A nanobody against a Brevundimonas BLUF domain-containing protein

The surface this nanobody covers on its target, a BLUF domain-containing protein from Brevundimonas, runs from a helix through a loop and onto a beta strand, mixing hydrophobic side chains with charged ones and exposed backbone. All structures and binding effects described here come from computation, and none was measured in the laboratory.

Target sequence: MLYRVIYAAEALGATGTSVLSLAQILGVSERNNARDEITSRMLIHAGQVLQAAEGQRGDLDRLQKRLMADPRLGDLRILSDRPIISRSFTETMGLRRLSRGVADAVLAGRPLWELSPSQAEALLDDSSQPLSAVA

Starting nanobody sequence: QVQLVESGGGLVQAGGSLRLSCAASGIESDFPGMAWYRQDPGKQRALVARISAGGGTHYDDSVKGRFTISRDNAKNTVHLQMNSLKPEDTAVYYCNARDLYSSREYWGQGTQVTVSS

Predicted structure:
């Protein structure tokens, strides 16, 4: 059975502001997720990380252990953990950034971990971006 | 049931040191980390230091270089080494943990730290 888990965390140290740190996180996550048949998407904003991951329970449990053990992530929490019928993401690790307009409208200065599950899914879902839709 | 028990607070002269400890019981292996907060009279609790399950740390700017948070996973214990204490560090210090799934927060009883000039 497939699940989708949504995590939120603080990016500690230089991770939230360093291009090199971001590249290291994305590269390691992509390899691990490909091995474990996990599709996922990550958003980094204002020193915070939001990640949705899809896969089987055992593989997602291994991902959770990796995230909890990662010294670059603090205050990890689960915003949603639910069964799904099919995957929404095709990549093993997709990166998404918020535009200022979206950040202002959705967050209004609140941290990512205060988002509802539906708000978090909307921010991570390509199909929910009106500006990227083809007219 | 989750319980957090702080110890190590007390009275110390400015420039001195204290080591706070927080022993956690009833916590499953899914807790992501632990933190120390402080509460000044009439104010809300404020983050002092945080340590993730993987050992990553974060400090409030006012304590960087003076305080060190550490954890002993075998004993489910978190420590706050407080060096170069100032009268401004006087507060009640609380240990905090958050359940990964429920987002339920747990707090210790608090331990008083008093720094005399």
């Amino acid at each position: 059975m497939l699940y989708r888990v949504i995590y939120a965390a603080e990016a500690l140290g230089a991770t939230g502001t360093s291009v090199l740190s971001l590249a290291q996180i994305l590269g390691v996550s992509e390899r691990n997720n490909a091995r474990d048949e996990i599709t996922s998407r990550m958003l980094i904003h204002a020193g915070q990380v939001l990640q949705a991951a899809e896969g089987q329970r055992g593989d997602l449990d291994r991902l959770q252990k990796r995230l909890m053990a990662d010294p670059r992530l603090g205050d990890l929490r689960i915003l949603s953990d639910r069964p799904i019928i099919s995957r929404s993401f095709t990549e093993t690790m997709g990166l998404r950034r918020l535009s200022r307009g979206v950040a202002d409208a959705v967050l209004a200065g609140r941290p990512l971990w205060e988002l509802s599950p539906s708000q978090a899914e909307a921010l991570l879902d390509d199909s929910s971006q009106p500006l990227s839709a083809v007219a | 049931q989750v319980q957090l028990v702080e110890s190590g607070g007390g009275l110390v002269q400015a420039g001195g040191s204290l080591r706070l400890s927080c022993a956690a019981s009833g916590i499953e292996s899914d807790f992501p980390g632990m933190a120390w907060y402080r509460q000044d009279p009439g104010k809300q609790r404020a983050l002092v230091a945080r340590i993730s399950a993987g050992g990553g740390t974060h400090y409030d700017d006012s304590v960087k270089g003076r305080f060190t948070i550490s954890r002993d996973n075998a004993k489910n214990t978190v420590h706050l080494q407080m060096n170069s204490l100032k009268p401004e560090d006087t507060a009640v210090y609380y240990c905090n943990a958050r359940d990964l799934y429920s987002s339920r927060e747990y707090w210790g009883q608090g331990t008083q730290v008093t720094v005399s000039s």

Numbering runs sequentially along each chain and follows no antibody scheme. On the target, Gln64 and Met68 lie in the helix, Leu73 to Leu76 in the loop, and Arg77 and Ile78 in the strand.

In the starting model, the binder's CDR1 rests Pro32 on target Leu76. In CDR2, Arg50 forms salt bridges with target Glu10 and Asp75, Ser52 hydrogen bonds to the backbone of target Leu73, and Ala53 and Gly54 meet target Met68. In CDR3, Arg98 pairs with target Asp75, Leu100 lies between the helix and the strand, and Tyr101 contacts target Gln64 and Ile78. Each step makes one or more swaps in the binder and is compared with the parent sequence, meaning the best design up to that point.

The first step is Phe31Tyr + Arg98Gln + Leu100Pro, and predicted binding is far weaker. The variant has no reliable pose, so only the old contacts can guide us. Binder Phe31 only grazes target Met68, but Arg98 supplies a salt bridge, and Leu100 packs against target Gln64, Met68, Leu76, Arg77 and Ile78 while sharing a backbone hydrogen bond with Ile78. Glutamine lacks the charge, and proline lacks both leucine's reach and a backbone NH. Either loss could matter, but the step does not separate them.

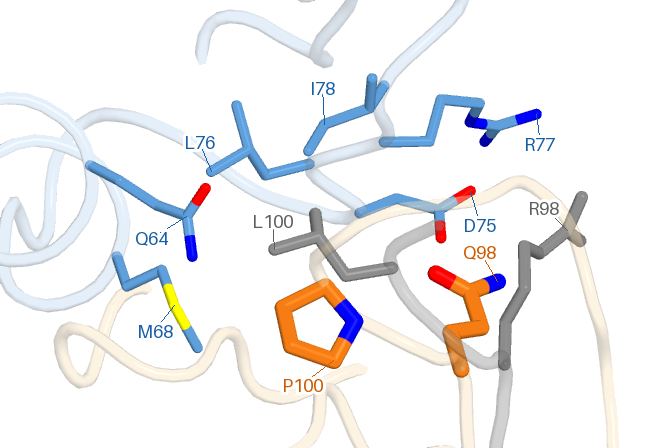
Leu100Pro and Arg98Gln laid onto the parent's pose near target Met68, Asp75 and Ile78, with old side chains in gray, new ones in orange and target residues in blue. In every panel, a dashed line is a polar contact in that particular model; the description keeps to bonds found in a majority of the models.

Ala53Tyr + Ser102Gly gives a better predicted binder and becomes the parent sequence. In CDR2, Tyr53 packs on target Met68 as the alanine did, and an aromatic ring may cover a methionine more fully than a methyl group can. Binder position 102, in CDR3, has no consistent contact before or after, and Leu100 loses its packing on target Arg77. The tyrosine is the tempting explanation, though added flexibility from the glycine could also contribute.

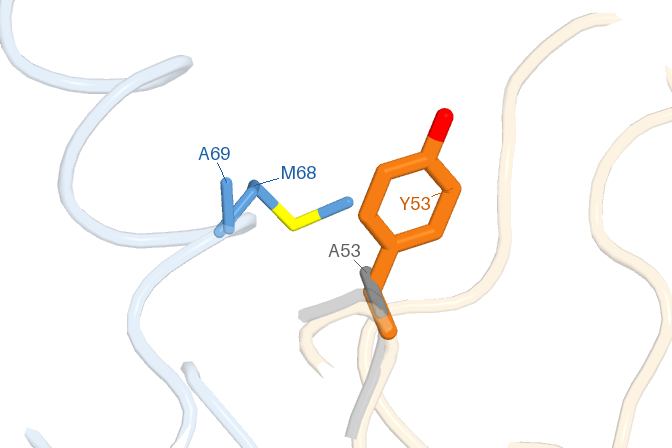
Ala53Tyr beside target Met68 and Ala69.

Next, Gly33Pro + Ser52Gln is predicted to be strongly deleterious. No dependable pose emerges. In the parent, binder Gly33 just brushes target Asp75, and Ser52 hydrogen bonds to the backbone of target Leu73. Glutamine may be too long to reproduce that bond, and proline restricts the CDR1 backbone where glycine leaves it free.

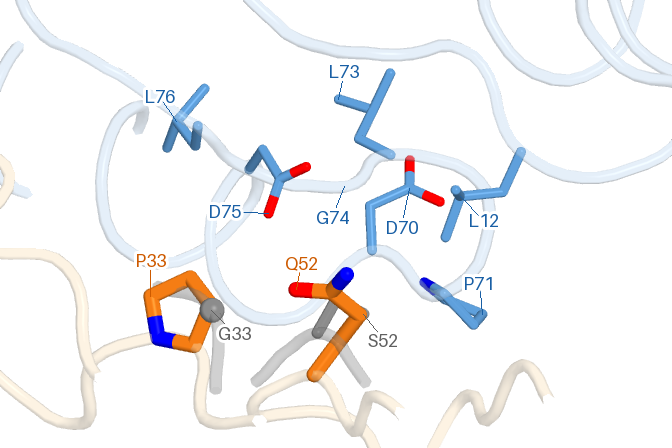
Ser52Gln and Gly33Pro by the target loop around Leu73, Gly74 and Asp75.

With Leu100Phe alone, predicted binding is much weaker. The binder's leucine packs on target Met68, Leu76 and Ile78 and makes the backbone bond to Ile78, whereas the phenylalanine variant cannot be placed with confidence. The side chain stays hydrophobic, so the larger, more rigid ring may be hard to accommodate in this parent sequence.

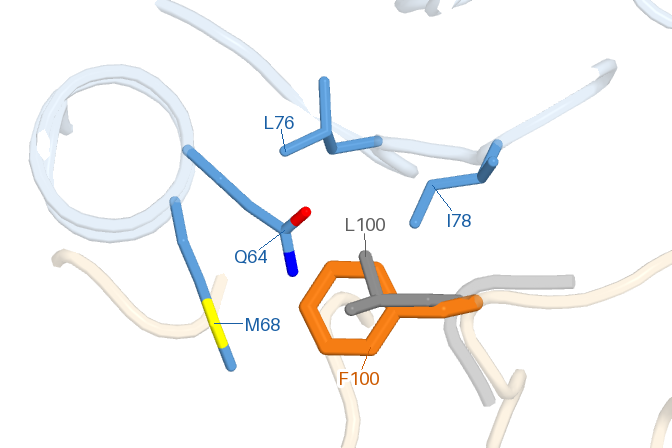
Leu100Phe among target Gln64, Met68, Leu76 and Ile78.

The pair Asp30Pro + Asp99Thr is predicted to be beneficial, and both swaps are carried forward. The contacts explain little: binder position 30 in CDR1 only skims target Met68, and position 99 in CDR3 only skims target Leu76, before and after. Binder Leu100 does regain its packing on target Arg77. Removing negative charge near hydrophobic residues could help, as could stiffening CDR1 with proline.

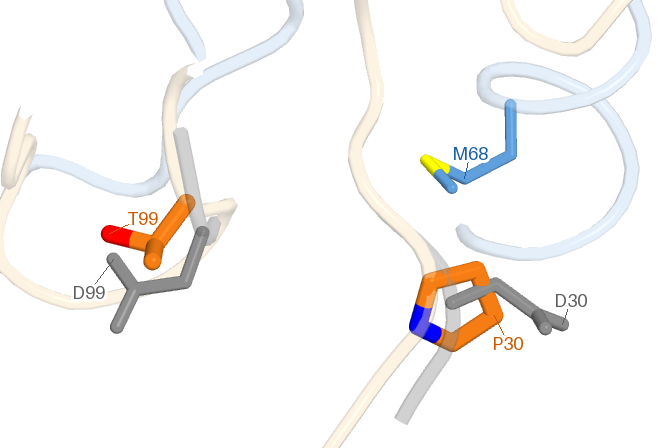
Asp99Thr and Asp30Pro, with target Met68.

Pro30Leu + Ser52Ile + Gly54Tyr makes a far poorer predicted binder. Its pose is uncertain. Binder Pro30 is peripheral, but Ser52 sits lightly against target Leu12 and the loop around Pro71 and Leu73, and Gly54 makes a backbone hydrogen bond with target Met68. Bulky replacements may keep CDR2 from approaching so closely, although no single swap can be blamed.

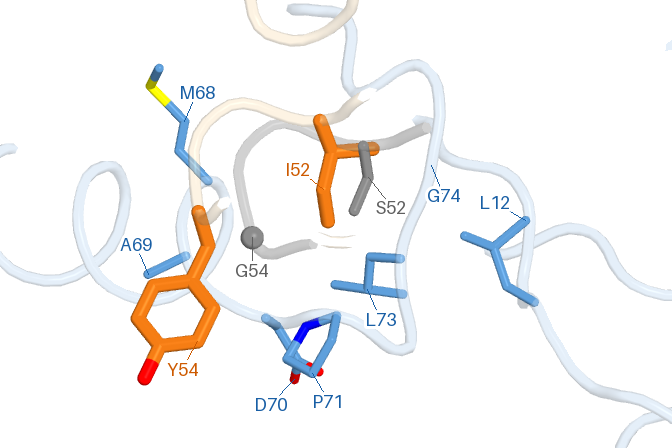
Ser52Ile and Gly54Tyr near target Leu12, Met68, Pro71 and Leu73.

After Arg98Trp, predicted binding is weaker. In this parent the binder's arginine sits near the like charge of target Arg77, and tryptophan replaces that pairing with packing, which looks favorable on paper. Binder Tyr101 also gains a hydrogen bond to target Asp81, while Pro32 loses its packing on target Asp75. Perhaps the ring disturbs CDR1, or a positive charge near Asp75 is worth more than the repulsion costs; the contacts do not settle it.

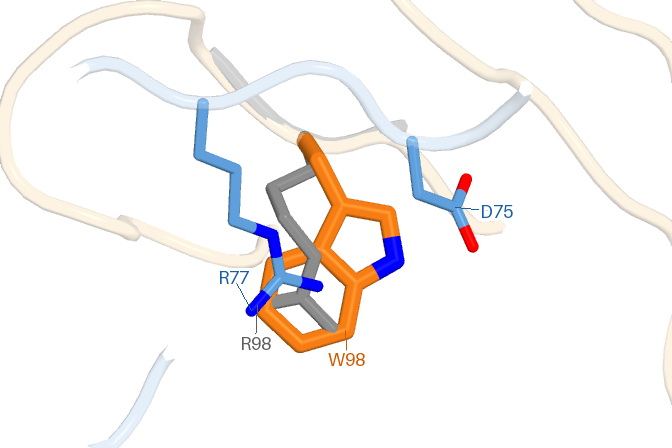
Arg98Trp near target Asp75 and Arg77.

Leu100Phe comes up again, now alongside the inherited Pro30 and Thr99, and is predicted to be strongly deleterious. The binder's leucine lies against target Gln64, Leu76, Arg77 and Ile78, and the variant has no trustworthy pose. The intervening swaps do not appear to have made the ring easier to fit.

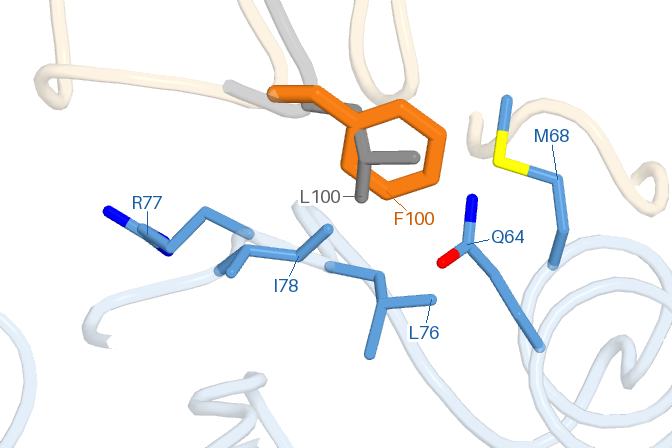
Leu100Phe with target Gln64, Met68 and Leu76 to Ile78.

For Pro30Trp + Pro32Thr, both in CDR1, predicted binding is much weaker. Binder Trp30 hardly reaches target Met68, so its bulk adds little. Pro32 packs on target Met68, Asp75 and Leu76; threonine keeps the latter two and adds a hydrogen bond to the Leu76 backbone, but gives up Met68. The new bond apparently does not make up for what the prolines provide.

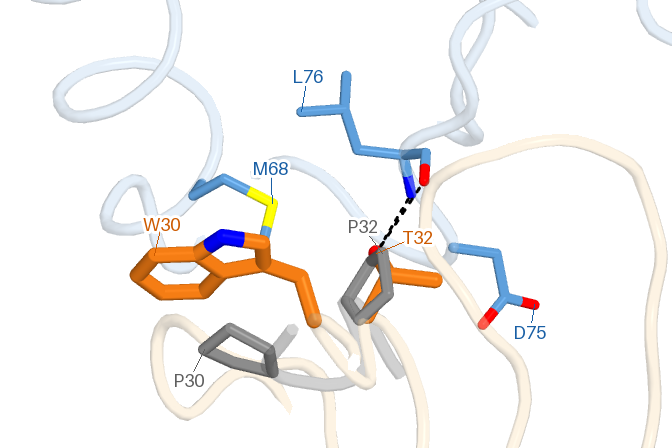
Pro32Thr and Pro30Trp facing target Met68, Asp75 and Leu76.

Pro32Asn on its own also yields a far poorer predicted binder. The asparagine packs on target Leu76 and hydrogen bonds to its backbone, but loses target Met68 and Asp75. This isolates binder position 32, and suggests that proline's compact nonpolar ring, or the loop shape it imposes, matters more here than an added hydrogen bond.

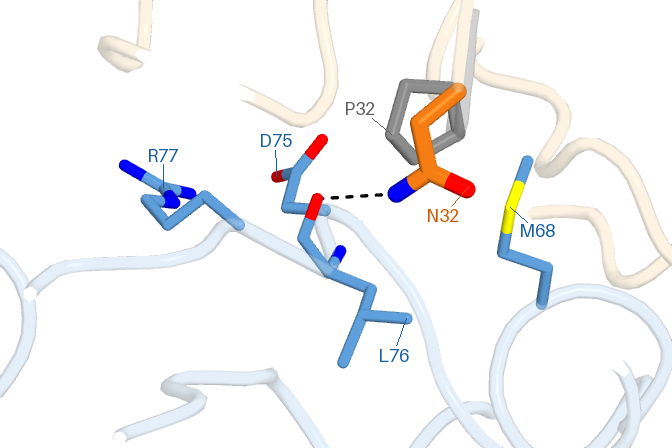
Pro32Asn near target Met68, Asp75, Leu76 and Arg77.

With Tyr101Arg in CDR3, predicted binding is stronger, and the variant becomes the parent sequence. The binder's arginine keeps the tyrosine's packing on target Ile78 and adds a salt bridge to target Asp81, although it also approaches the like charge of target Arg57. Arginine probably suits the spot because its aliphatic stem can lie on isoleucine while its charged tip reaches a carboxylate.

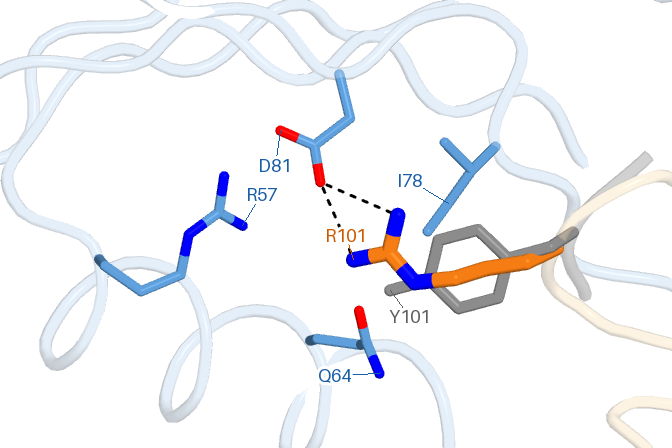
Tyr101Arg among target Arg57, Gln64, Ile78 and Asp81.

Gly33Ser + Leu100Phe is predicted to be highly deleterious. The model offers no firm pose in place of binder Leu100's broad packing and Gly33's slight contact with target Asp75. Phenylalanine alone has behaved the same way, so this says little about the serine.

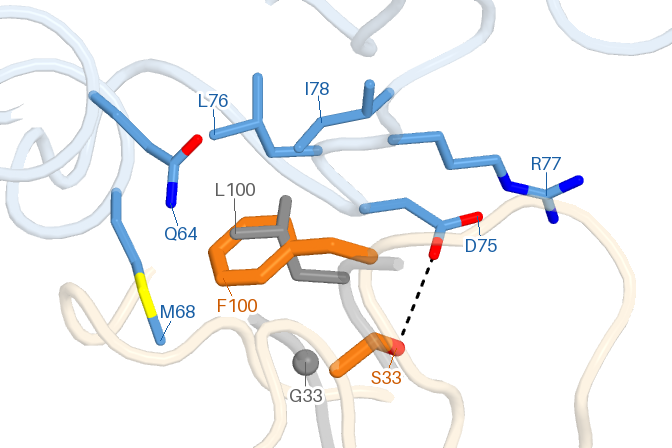
Leu100Phe and Gly33Ser near target Met68, Asp75, Leu76 and Ile78.

Taken alone in the parent sequence carrying Arg101, Leu100Phe again gives a much poorer predicted binder. The leucine's packing from target Gln64 across to Ile78 gives way to an unresolved pose, so the serine of the previous step is not needed to produce that result.

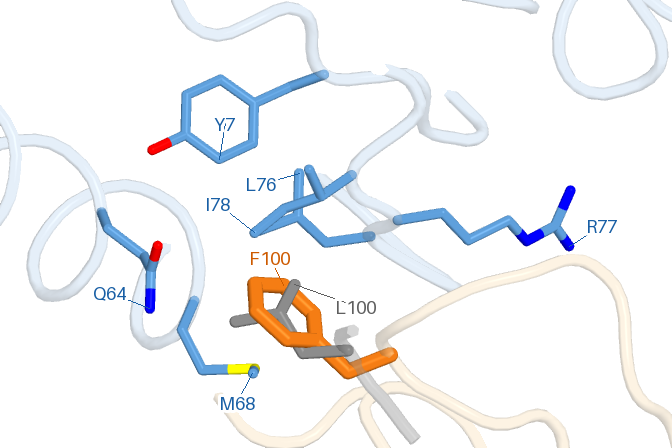
Leu100Phe surrounded by target Tyr7, Gln64, Met68, Leu76 and Ile78.

For Leu100Phe + Glu105Asp, predicted binding is far weaker. This time there is a pose, in which binder Phe100 keeps all the leucine's contacts and also reaches target Tyr7. Binder Arg98 shifts from packing on target Arg77 to packing and a salt bridge with target Asp75, and Arg101 is no longer close to target Arg57. Position 105 in CDR3 has no stable contact with either side chain. These changes look favorable and do not explain the outcome.

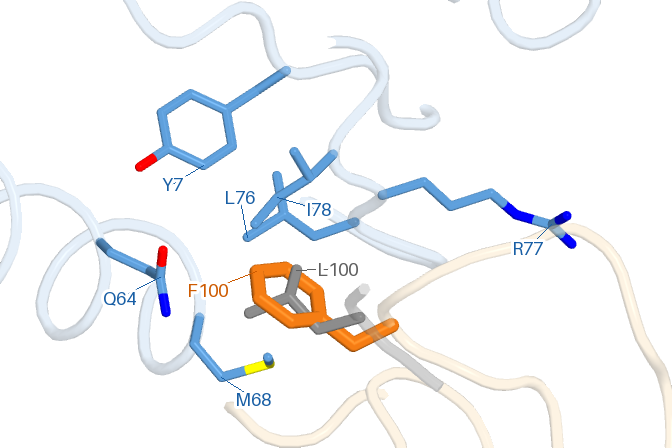
Leu100Phe between target Tyr7, Met68, Leu76 and Ile78.

Arg50Tyr + Leu100Phe + Ser103Pro is predicted to be beneficial, and all three swaps enter the parent sequence. Binder Arg50, by now only marginally in touch with target Glu10 and Asp75, gives way to a tyrosine that packs on target Leu12 and Asp75 and hydrogen bonds to both the side chain and backbone of Asp75. Phe100 again adds target Tyr7 to the leucine's contacts, while position 103 in CDR3 still only grazes target Arg77. Binder Arg98 bridges to target Asp75, Thr99 gains a hydrogen bond to target Arg77 involving backbone, and Arg98 and Arg101 lose their nearby like charges.

Phe100 makes the same contacts as in the previous step, so they cannot account for the difference. Tyr50 may anchor CDR2, or Pro103 may shape CDR3 to accept the ring. Neither is tested alone, and the phenylalanine may be helpful or merely tolerated.

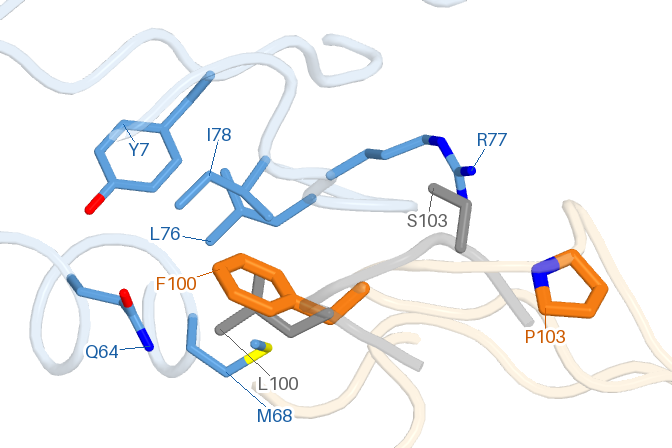
Leu100Phe and Ser103Pro, with target Tyr7, Gln64, Met68 and Leu76 to Ile78.

The single CDR3 swap Arg104Gln makes predicted binding much weaker. The binder's arginine forms a salt bridge with target Asp75 and packs on target Trp113, despite lying near target Arg77, whereas glutamine holds no lasting contact. Binder Thr99 also loses its hydrogen bonds to Arg77, and Arg98 moves back toward that positive charge, though Tyr50 picks up target Gly74. Arg104 thus seems both to grip the target and to keep its neighbors in position.

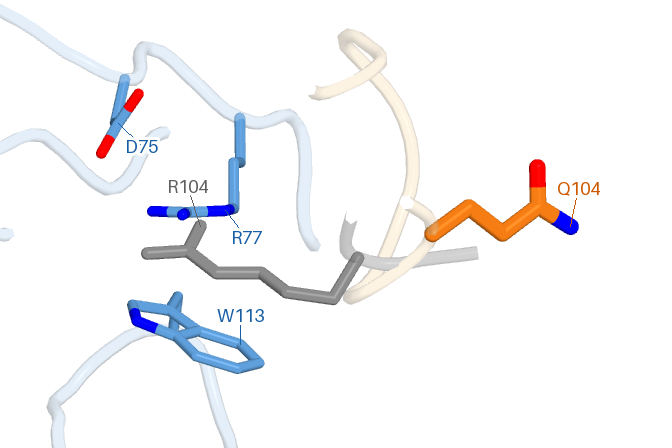
Arg104Gln near target Asp75, Arg77 and Trp113.

Ser52Ala + Phe100Pro is a far poorer predicted binder. No convincing pose is found. Alanine removes the hydroxyl of binder Ser52 beside the target loop, while proline removes the ring that spans target Tyr7, Met68 and Ile78 and may break the backbone bond to Ile78. The proline is the likelier cause, but it has only been tried in combination.

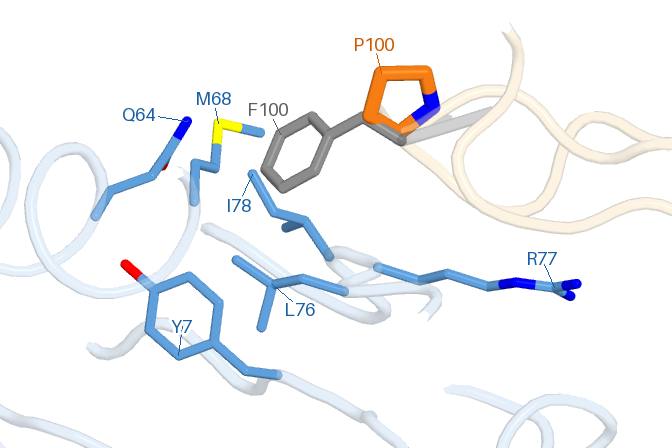
Phe100Pro among target Tyr7, Gln64, Met68, Leu76 and Ile78.

The best design overall carries Asp30Pro + Arg50Tyr + Ala53Tyr + Asp99Thr + Leu100Phe + Tyr101Arg + Ser102Gly + Ser103Pro. Its predicted binding is far stronger than that of the starting nanobody, and its interface is modelled with confidence.

Final nanobody sequence: QVQLVESGGGLVQAGGSLRLSCAASGIESPFPGMAWYRQDPGKQRALVAYISYGGGTHYDDSVKGRFTISRDNAKNTVHLQMNSLKPEDTAVYYCNARTFRGPREYWGQGTQVTVSS

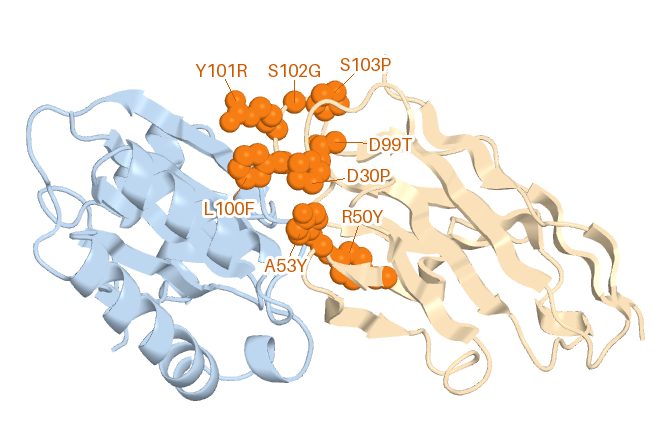
The whole final complex, with the target in pale blue, the binder in pale orange and side chains that differ from the start as orange spheres.

The predictions favor a binder that covers the target's hydrophobic patch at Met68, Leu76 and Ile78. Binder position 100 carries much of this, with a hydrophobic side chain and a backbone hydrogen bond to Ile78; leucine serves in the earlier parents, while phenylalanine is favored only together with Tyr50 and Pro103. Around it, the best design has proline at 32, tyrosine at 53 and glycine at 54, all against target Met68. Arginine is preferred to tyrosine at binder position 101, where it rests on target Ile78, although its salt bridge to Asp81 is absent from the final model.

The other focus is target Asp75, where the predictions favor positive charge from binder Arg104 and Arg98, joined in the best design by the ring and hydroxyl of Tyr50. Next to it, target Arg77 takes hydrogen bonds from binder Thr99 and Gly102. The models argue against asparagine at binder position 32, neutral replacements for Arg98 or Arg104, and phenylalanine at 100 on its own. With less certainty, since these swaps only came in combination, they also discourage threonine at 32, proline at 100 and replacing the small residues Gly33, Ser52 and Gly54.